# A nanobody against a putative Micromonosporaceae transcriptional regulator

The target is a putative transcriptional regulator from Micromonosporaceae, possibly a single domain of it.

Target sequence: MYVSARTDYAVRAMLAITADHPHLVKAAALAAAQDIPLSFLQGILLDLRRAGLLHSHRGVDGGYSLARPAEDITIGDVVRAVGGALTTVRGLPTTTTTYHGVATGLKDVWLDVEQAIENVVDHRTLAEITVSQIPTI

Starting nanobody, numbered sequentially along the chain: QVQLQESGGGLVQPGGSLRLSCAASGFFSDIRKNRWYRQAPGEEREFVAFINASDGYTNYADSVKGRFTISRDNGKNTLYLQMNSLKPEDTAVYFCVAVTRSNEQSWGQGTQVTVSS

Computed backbone of the complex, before any changes:
Amino acid sequence: MYVSARTDYAVRAMLAITADHPHLVKAAALAAAQDIPLSFLQGILLDLRRAGLLHSHRGVDGGYSLARPAEDITIGDVVRAVGGALTTVRGLPTTTTTYHGVATGLKDVWLDVEQAIENVVDHRTLAEITVSQIPTI
Amino acid sequence: QVQLQESGGGLVQPGGSLRLSCAASGFFSDIRKNRWYRQAPGEEREFVAFINASDGYTNYADSVKGRFTISRDNGKNTLYLQMNSLKPEDTAVYFCVAVTRSNEQSWGQGTQVTVSS
Repeated sequence: MYVSARTDYAVRAMLAITADHPHLVKAAALAAAQDIPLSFLQGILLDLRRAGLLHSHRGVDGGYSLARPAEDITIGDVVRAVGGALTTVRGLPTTTTTYHGVATGLKDVWLDVEQAIENVVDHRTLAEITVSQIPTI
Repeated sequence: QVQLQESGGGLVQPGGSLRLSCAASGFFSDIRKNRWYRQAPGEEREFVAFINASDGYTNYADSVKGRFTISRDNGKNTLYLQMNSLKPEDTAVYFCVAVTRSNEQSWGQGTQVTVSS
């Protein structure tokens, strides 16, 4: 798994919107708070909206809100919304790779890596991550 | 392309139980996540539960936690929702949803659950 700047910013944007739910979050305020260029962030927010993770609201009092409850949105959902596959091999989804001869078993190694990543990112909801910022003793 | 068909809805008394089924056809092995949503008359769709296909990890809305159980049967290509201790506020159309590894979503047509005395 490679966590690009775009993917990292997408996750940070979703966490910030989750923390302010049900209040709307303006793109400019989010860009300033997260030190992300606004035009780059707007492209990320569009992808997140198209994936059904955000609603956009127009007007002076507009902004972004979650389209689903934070309990239904995992880190894996956000990563896929902006980056596609969780893992790639030579730029292709791991499931589409083929190997021959002595390398035939290598596909299963990469599929096991993908499964290990899924066990982490698909087990972490936005709700859990924002709650976990509250210290427990 | 995944196609979904819900069944098992009906009328039940408060405190009763129902088991919803969702039969999947097409590329069942391509599903990475299944969900149940519900929609009461005049309301928006509400999250109920999800299950990860790979390891069976589950999460529930607080309103159903402890009463509902989501599960999968890979041998039958079927998603289930066991609903126990049903309340009038559980009355809704229940939808199953499948999410593929390519992040495509498919929705079933829904099945009606009515909880009333």

Every structure and binding verdict here comes from computation, not from experiment.

## The CDR loops and the target's helical face

Binder R32 forms a salt bridge with target D77 and leans on target R80. Binder Y57 hydrogen-bonds to target E128 and the H123 backbone, while binder R101 pairs with target E118. How does R32Q/Y57Q/R101D rate as a change to the starting design, our first template?

Prediction: Harmful, most likely. The candidate cannot be placed reliably. Stripping positive charge from beside acidic target residues may contribute.

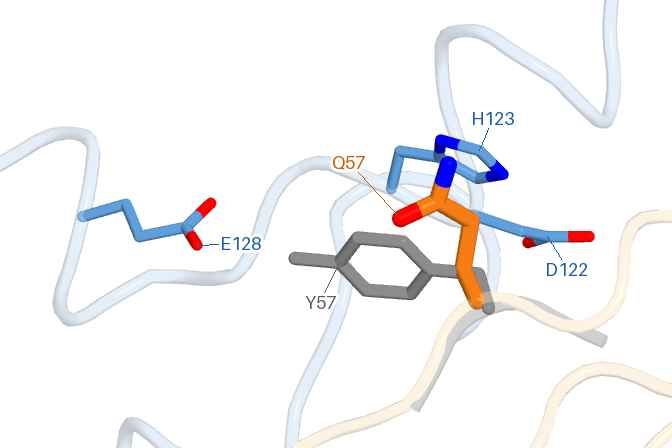
Y57Q overlaid on the template's pose near target D122, H123 and E128, with the old side chain gray, the new one orange and target residues blue. Here and below, any dashes link polar atoms that lie close in one sampled model; a bond that most other predictions lack is treated as absent in the text.

Which binds more tightly, the template or a candidate with only R32Y, replacing the arginine beside target D77 and R80?

Prediction: Neither; they look equivalent, and the template stays. Tyrosine hydrogen-bonds to D77 and still rests against R80. Losing the salt bridge may be offset by relieving repulsion from R80, although binder R101 now approaches that arginine.

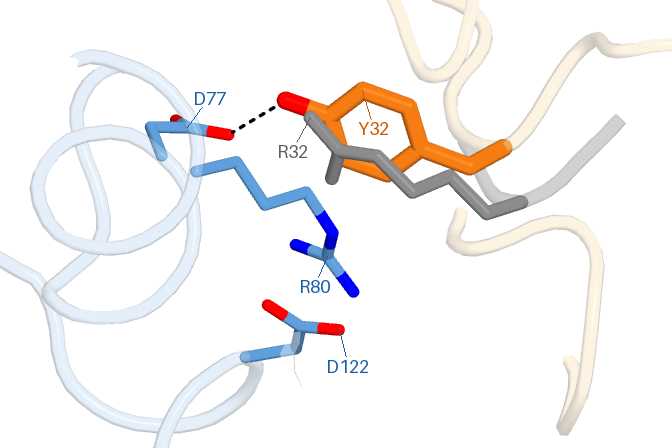
R32Y with target D77, R80 and D122.

In CDR2, binder S54 hydrogen-bonds to target Q115, while binder D55 and Y57 both hold target H123. Is binding preserved with S54T/D55A/Y57W?

Prediction: No, it is reduced, and the binding mode is uncertain. Alanine cannot make aspartate's hydrogen bond, and tryptophan may fit poorly, but their effects are not separated.

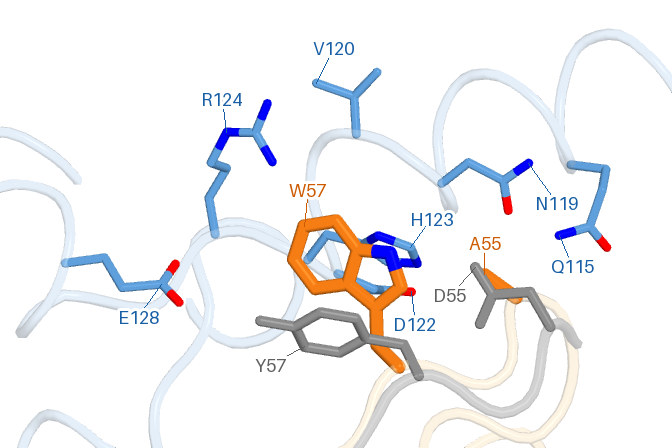
Y57W and D55A overlaid on the template's pose, near target Q115, D122, H123 and E128.

Binder D55 bonds to target H123, and binder R101 to target E118. Would a binder carrying D55E/R101I hold on more firmly?

Prediction: No, less firmly. No dependable complex emerges. Isoleucine cannot form a salt bridge, and the longer glutamate may overshoot H123.

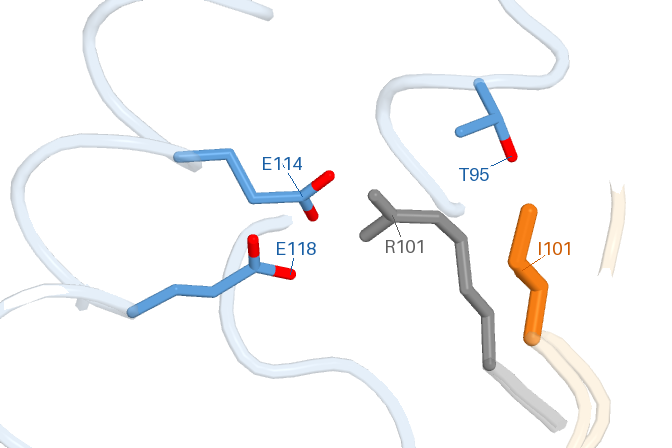
R101I overlaid on the template's pose, with target T95, E114 and E118.

Binder S54 meets target Q115, binder Y57 meets target H123 and E128, and binder Q105 only grazes target A51 and R68. Does S54K/Y57G/Q105D give better affinity than the template?

Prediction: No, poorer affinity, with no settled position on the target. Glycine removes the ring lying against H123 and may loosen the loop, though any of these mutations could contribute.

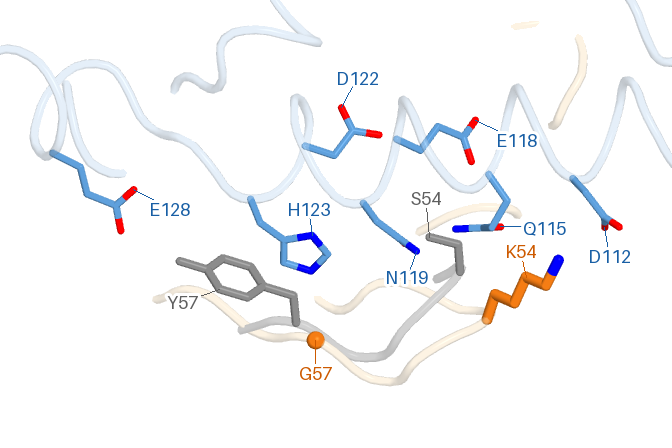
S54K and Y57G near target Q115, E118, H123 and E128.

How does S54Q/Y57H rate, given that the binder's serine bonds to target Q115 and its tyrosine to target H123 and E128?

Prediction: Probably harmful. The placement is again unreliable. Both replacements can hydrogen-bond, so the difficulty may be reach, with glutamine longer and histidine shorter than the originals.

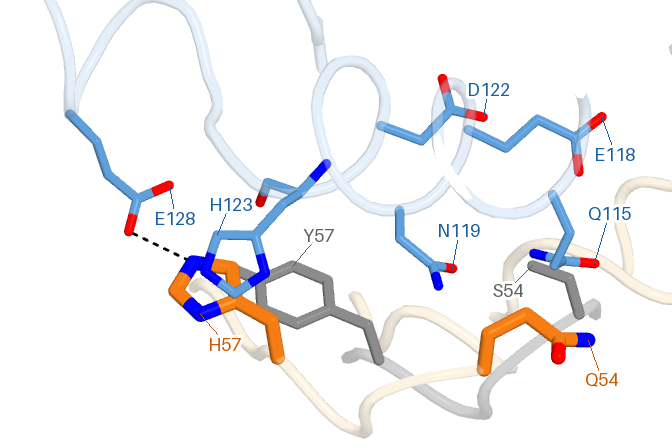
Y57H and S54Q near target Q115, E118, H123 and E128.

Binder R35 pairs with target D72 but also presses against the like-charged target R68. Binder N52 bonds to the backbone of target D122, and binder Y57 to H123 and E128. Which binds more tightly, R35L/N52V/Y57F or the template?

Prediction: The template does. The candidate's pose is unresolved. All three new side chains lack hydrogen-bonding groups, perhaps too much to give up together.

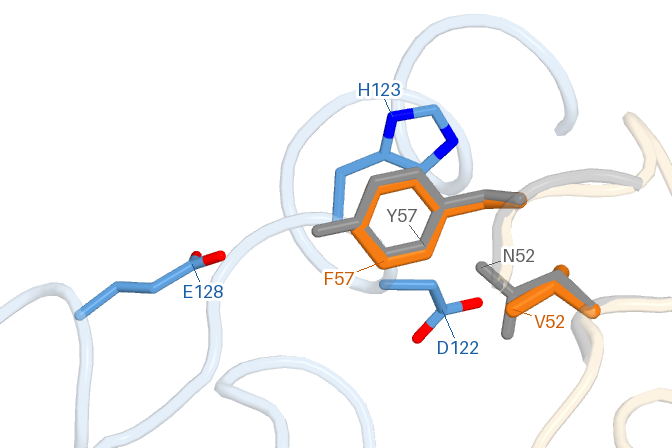
Y57F and N52V overlaid on the template's pose, with target D122, H123 and E128.

## Around the target's D72 loop and A81

Binder F50 lies against target D72, T74 and T125, while binder N103 just brushes target R80 and A81. Does binding survive F50A/N103E intact?

Prediction: No, it weakens, and no trustworthy pose is found. Alanine probably leaves a gap where the ring sat, and glutamate may be unwelcome near target D77.

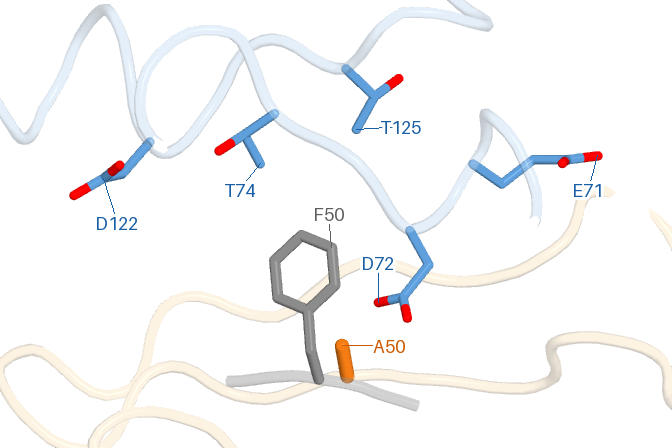
F50A with target E71, D72, T74, D122 and T125.

With N103L alone, replacing that light touch on target R80 and A81, would the binder grip more firmly?

Prediction: No, less firmly. The candidate has no well-defined placement, and the asparagine's slight contacts do not explain the loss. The starting design remains the template.

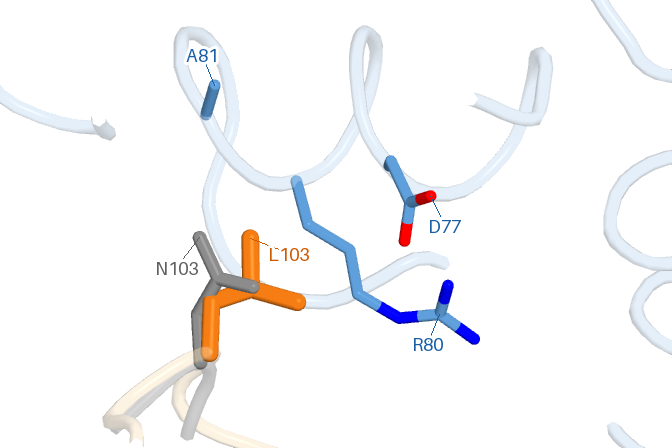
N103L overlaid on the template's pose, with target D77, R80 and A81.

## Facing target D72, E118 and D122

Binder R35 sits between the opposite charges of target D72 and R68, and binder S54 bonds to target Q115. Does R35H/S54K improve affinity?

Prediction: Yes, better affinity, and this becomes the template. H35 hydrogen-bonds to D72 without crowding R68. K54 keeps the Q115 bond, lies along target E118 and forms a salt bridge with it. Less repulsion and a new charge pair could both help. S54K also appeared in a weaker candidate, so its company evidently matters.

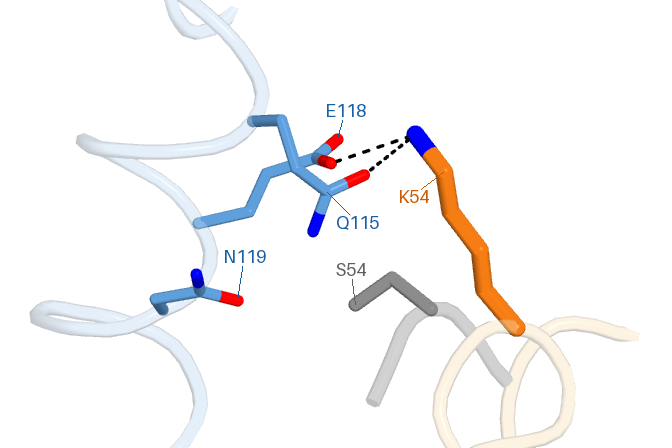
S54K with target Q115, E118 and N119.

Binder N52 hydrogen-bonds to the backbone of target D122. How does N52I rate?

Prediction: Beneficial, most likely, and it is carried forward. Isoleucine nestles against D122, while binder K54 keeps its salt bridge but loses its close packing with target E118. Nonpolar contact seems worth more than the hydrogen bond here, although the similar valine appeared in a weaker triple mutant.

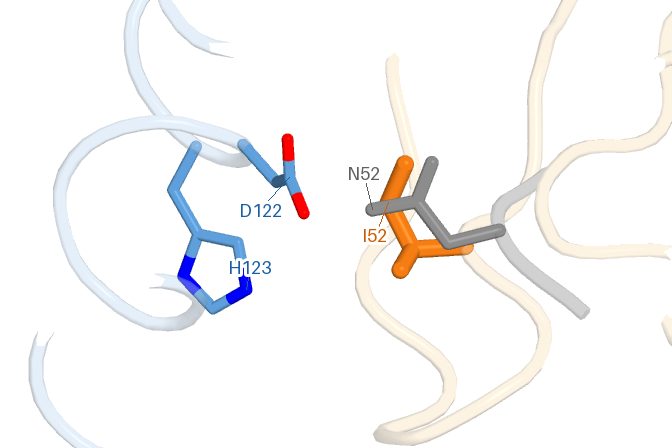
N52I with target D122 and H123.

## CDR1, CDR3 and target R68

Binder K33 pairs with target D72 and D77 and bonds to the D72 backbone, but sits near target R68. Binder V99 skims R68, and binder N103 skims target R80 and A81. Which binds more tightly, K33R/V99T/N103L or the template?

Prediction: The candidate, by a wide margin, making it the new template. R33 keeps the lysine's bonds without the close approach to R68, and T99 remains peripheral. L103 settles against target L53, D77 and A81, and its backbone bonds to R68. Binder Q105 also meets R68, while binder F50 leaves target T74. Since N103L alone hurt the starting design, any benefit from leucine probably depends on the surrounding mutations.

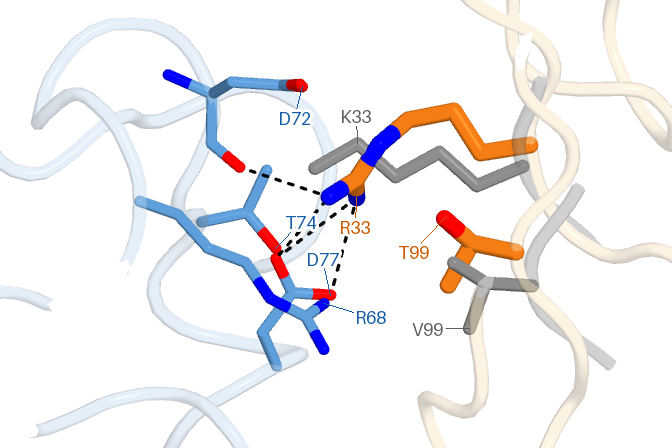
K33R and V99T with target R68, D72, T74 and D77.

Binder H35 hydrogen-bonds to target D72. Is binding preserved with H35R?

Prediction: No, it is greatly reduced. Arginine regains the D72 salt bridge, but both it and binder R33 now lie close to target R68. Binder L103 shifts toward target R80, losing target L53, D77 and the backbone bond to R68. Crowded positive charge probably disturbs CDR3's seating, which might also explain why N103L fared poorly alongside the original R35.

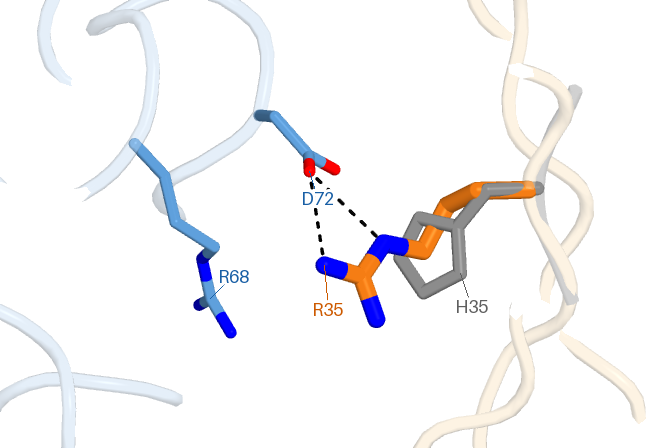
H35R with target R68 and D72.

## Across the three CDRs

Binder R33 pairs with target D72 and D77, binder I52 rests on target D122, and binder L103 contacts target L53, R68, D77 and A81. Would R33I/I52R/L103N hold the target more firmly?

Prediction: No, far less firmly, with no credible binding mode. The candidate gives up a central positive charge and nonpolar contacts on either side, so blame cannot be assigned to one mutation.

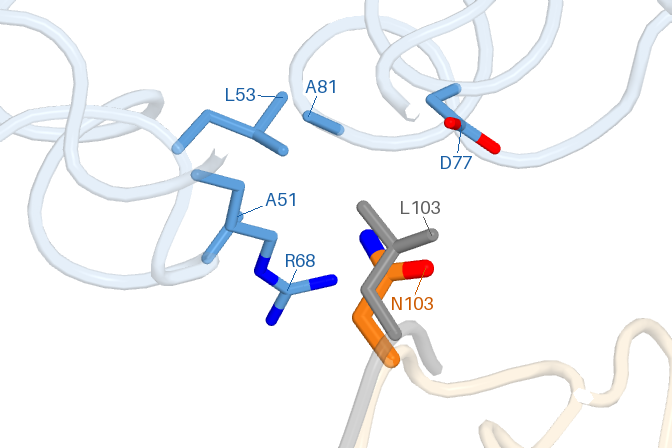
L103N overlaid on the template's pose, with target A51, L53, R68, D77 and A81.

Binder R32 now pairs with target E118 while leaning on target R80. Binder F50 covers target D72 and T125, and binder D55 bonds to target H123. Does R32V/F50M/D55Y give better affinity?

Prediction: No, much poorer affinity, and the pose is uncertain. Valine cannot pair with E118, methionine lacks the flat ring, and tyrosine may be too bulky beside H123.

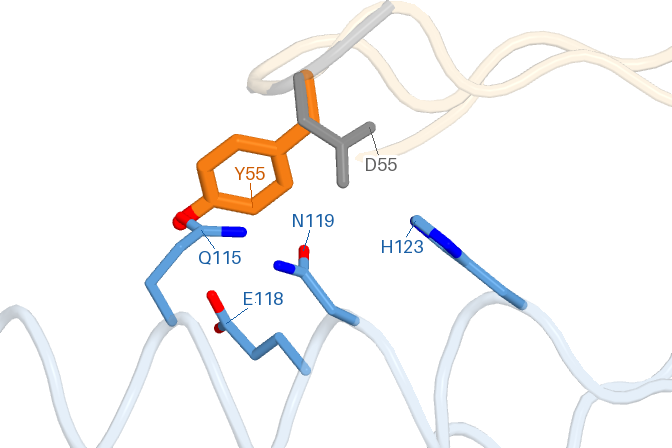
D55Y overlaid on the template's pose, with target Q115, E118, N119 and H123.

Binder H35 bonds to target D72, binder K54 to target Q115 and E118, and binder L103 sits against target L53, D77 and A81. How does H35R/K54Q/L103H rate?

Prediction: Very harmful, most likely. R35 pairs with D72 but crowds target R68, and binder R33 nears R68 and loses D72. Q54 keeps Q115 without the E118 salt bridge, H103 touches only target R80, and binder Q105 leaves R68. H35R is very costly even alone, so the other mutations' shares are unclear.

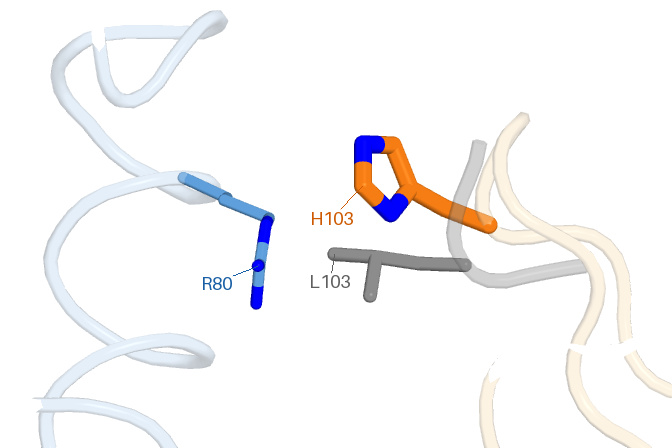
L103H beside target R80, with the template binder overlaid on the new pose.

## What this target wants from a binder

The best design carries K33R, R35H, N52I, S54K, V99T and N103L. It is predicted to bind far better than the start, with a confidently modelled interface.

Final sequence: QVQLQESGGGLVQPGGSLRLSCAASGFFSDIRRNHWYRQAPGEEREFVAFIIAKDGYTNYADSVKGRFTISRDNGKNTLYLQMNSLKPEDTAVYFCVATTRSLEQSWGQGTQVTVSS

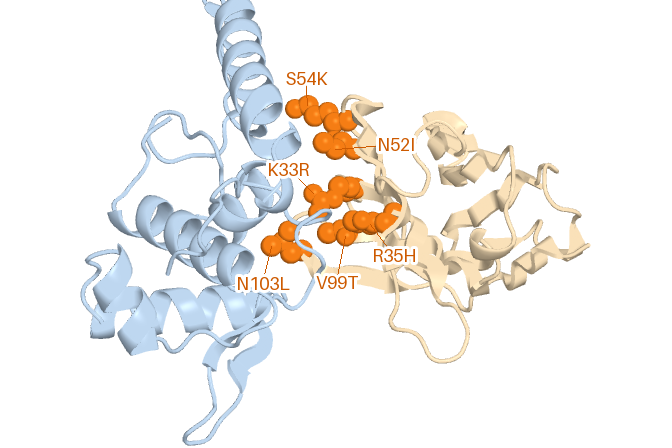
The whole final complex, with the target pale blue, the binder pale orange and side chains that differ from the start as orange spheres.

The predictions favor positive charge aimed at the target's acids but kept clear of its R68. That means binder R33 facing D72 and D77, binder K54 reaching Q115 and E118, and a compact hydrogen-bonding histidine at binder position 35. Arginine at 35 is the clearest thing to avoid, despite its salt bridge.

They also favor nonpolar side chains at binder position 52, against target D122, and at 103, against target L53 and A81, though L103 is favorable only in the later combination. Binder Y37, F47, F50 and N59 support the target's P69–D72 loop, and binder D55 and Y57 hold target H123. Every candidate altering F50, D55 or Y57 is predicted to bind worse, always alongside other mutations, so keeping them is prudent rather than proven necessary. Binder position 32 appears more tolerant, accepting tyrosine in the starting design.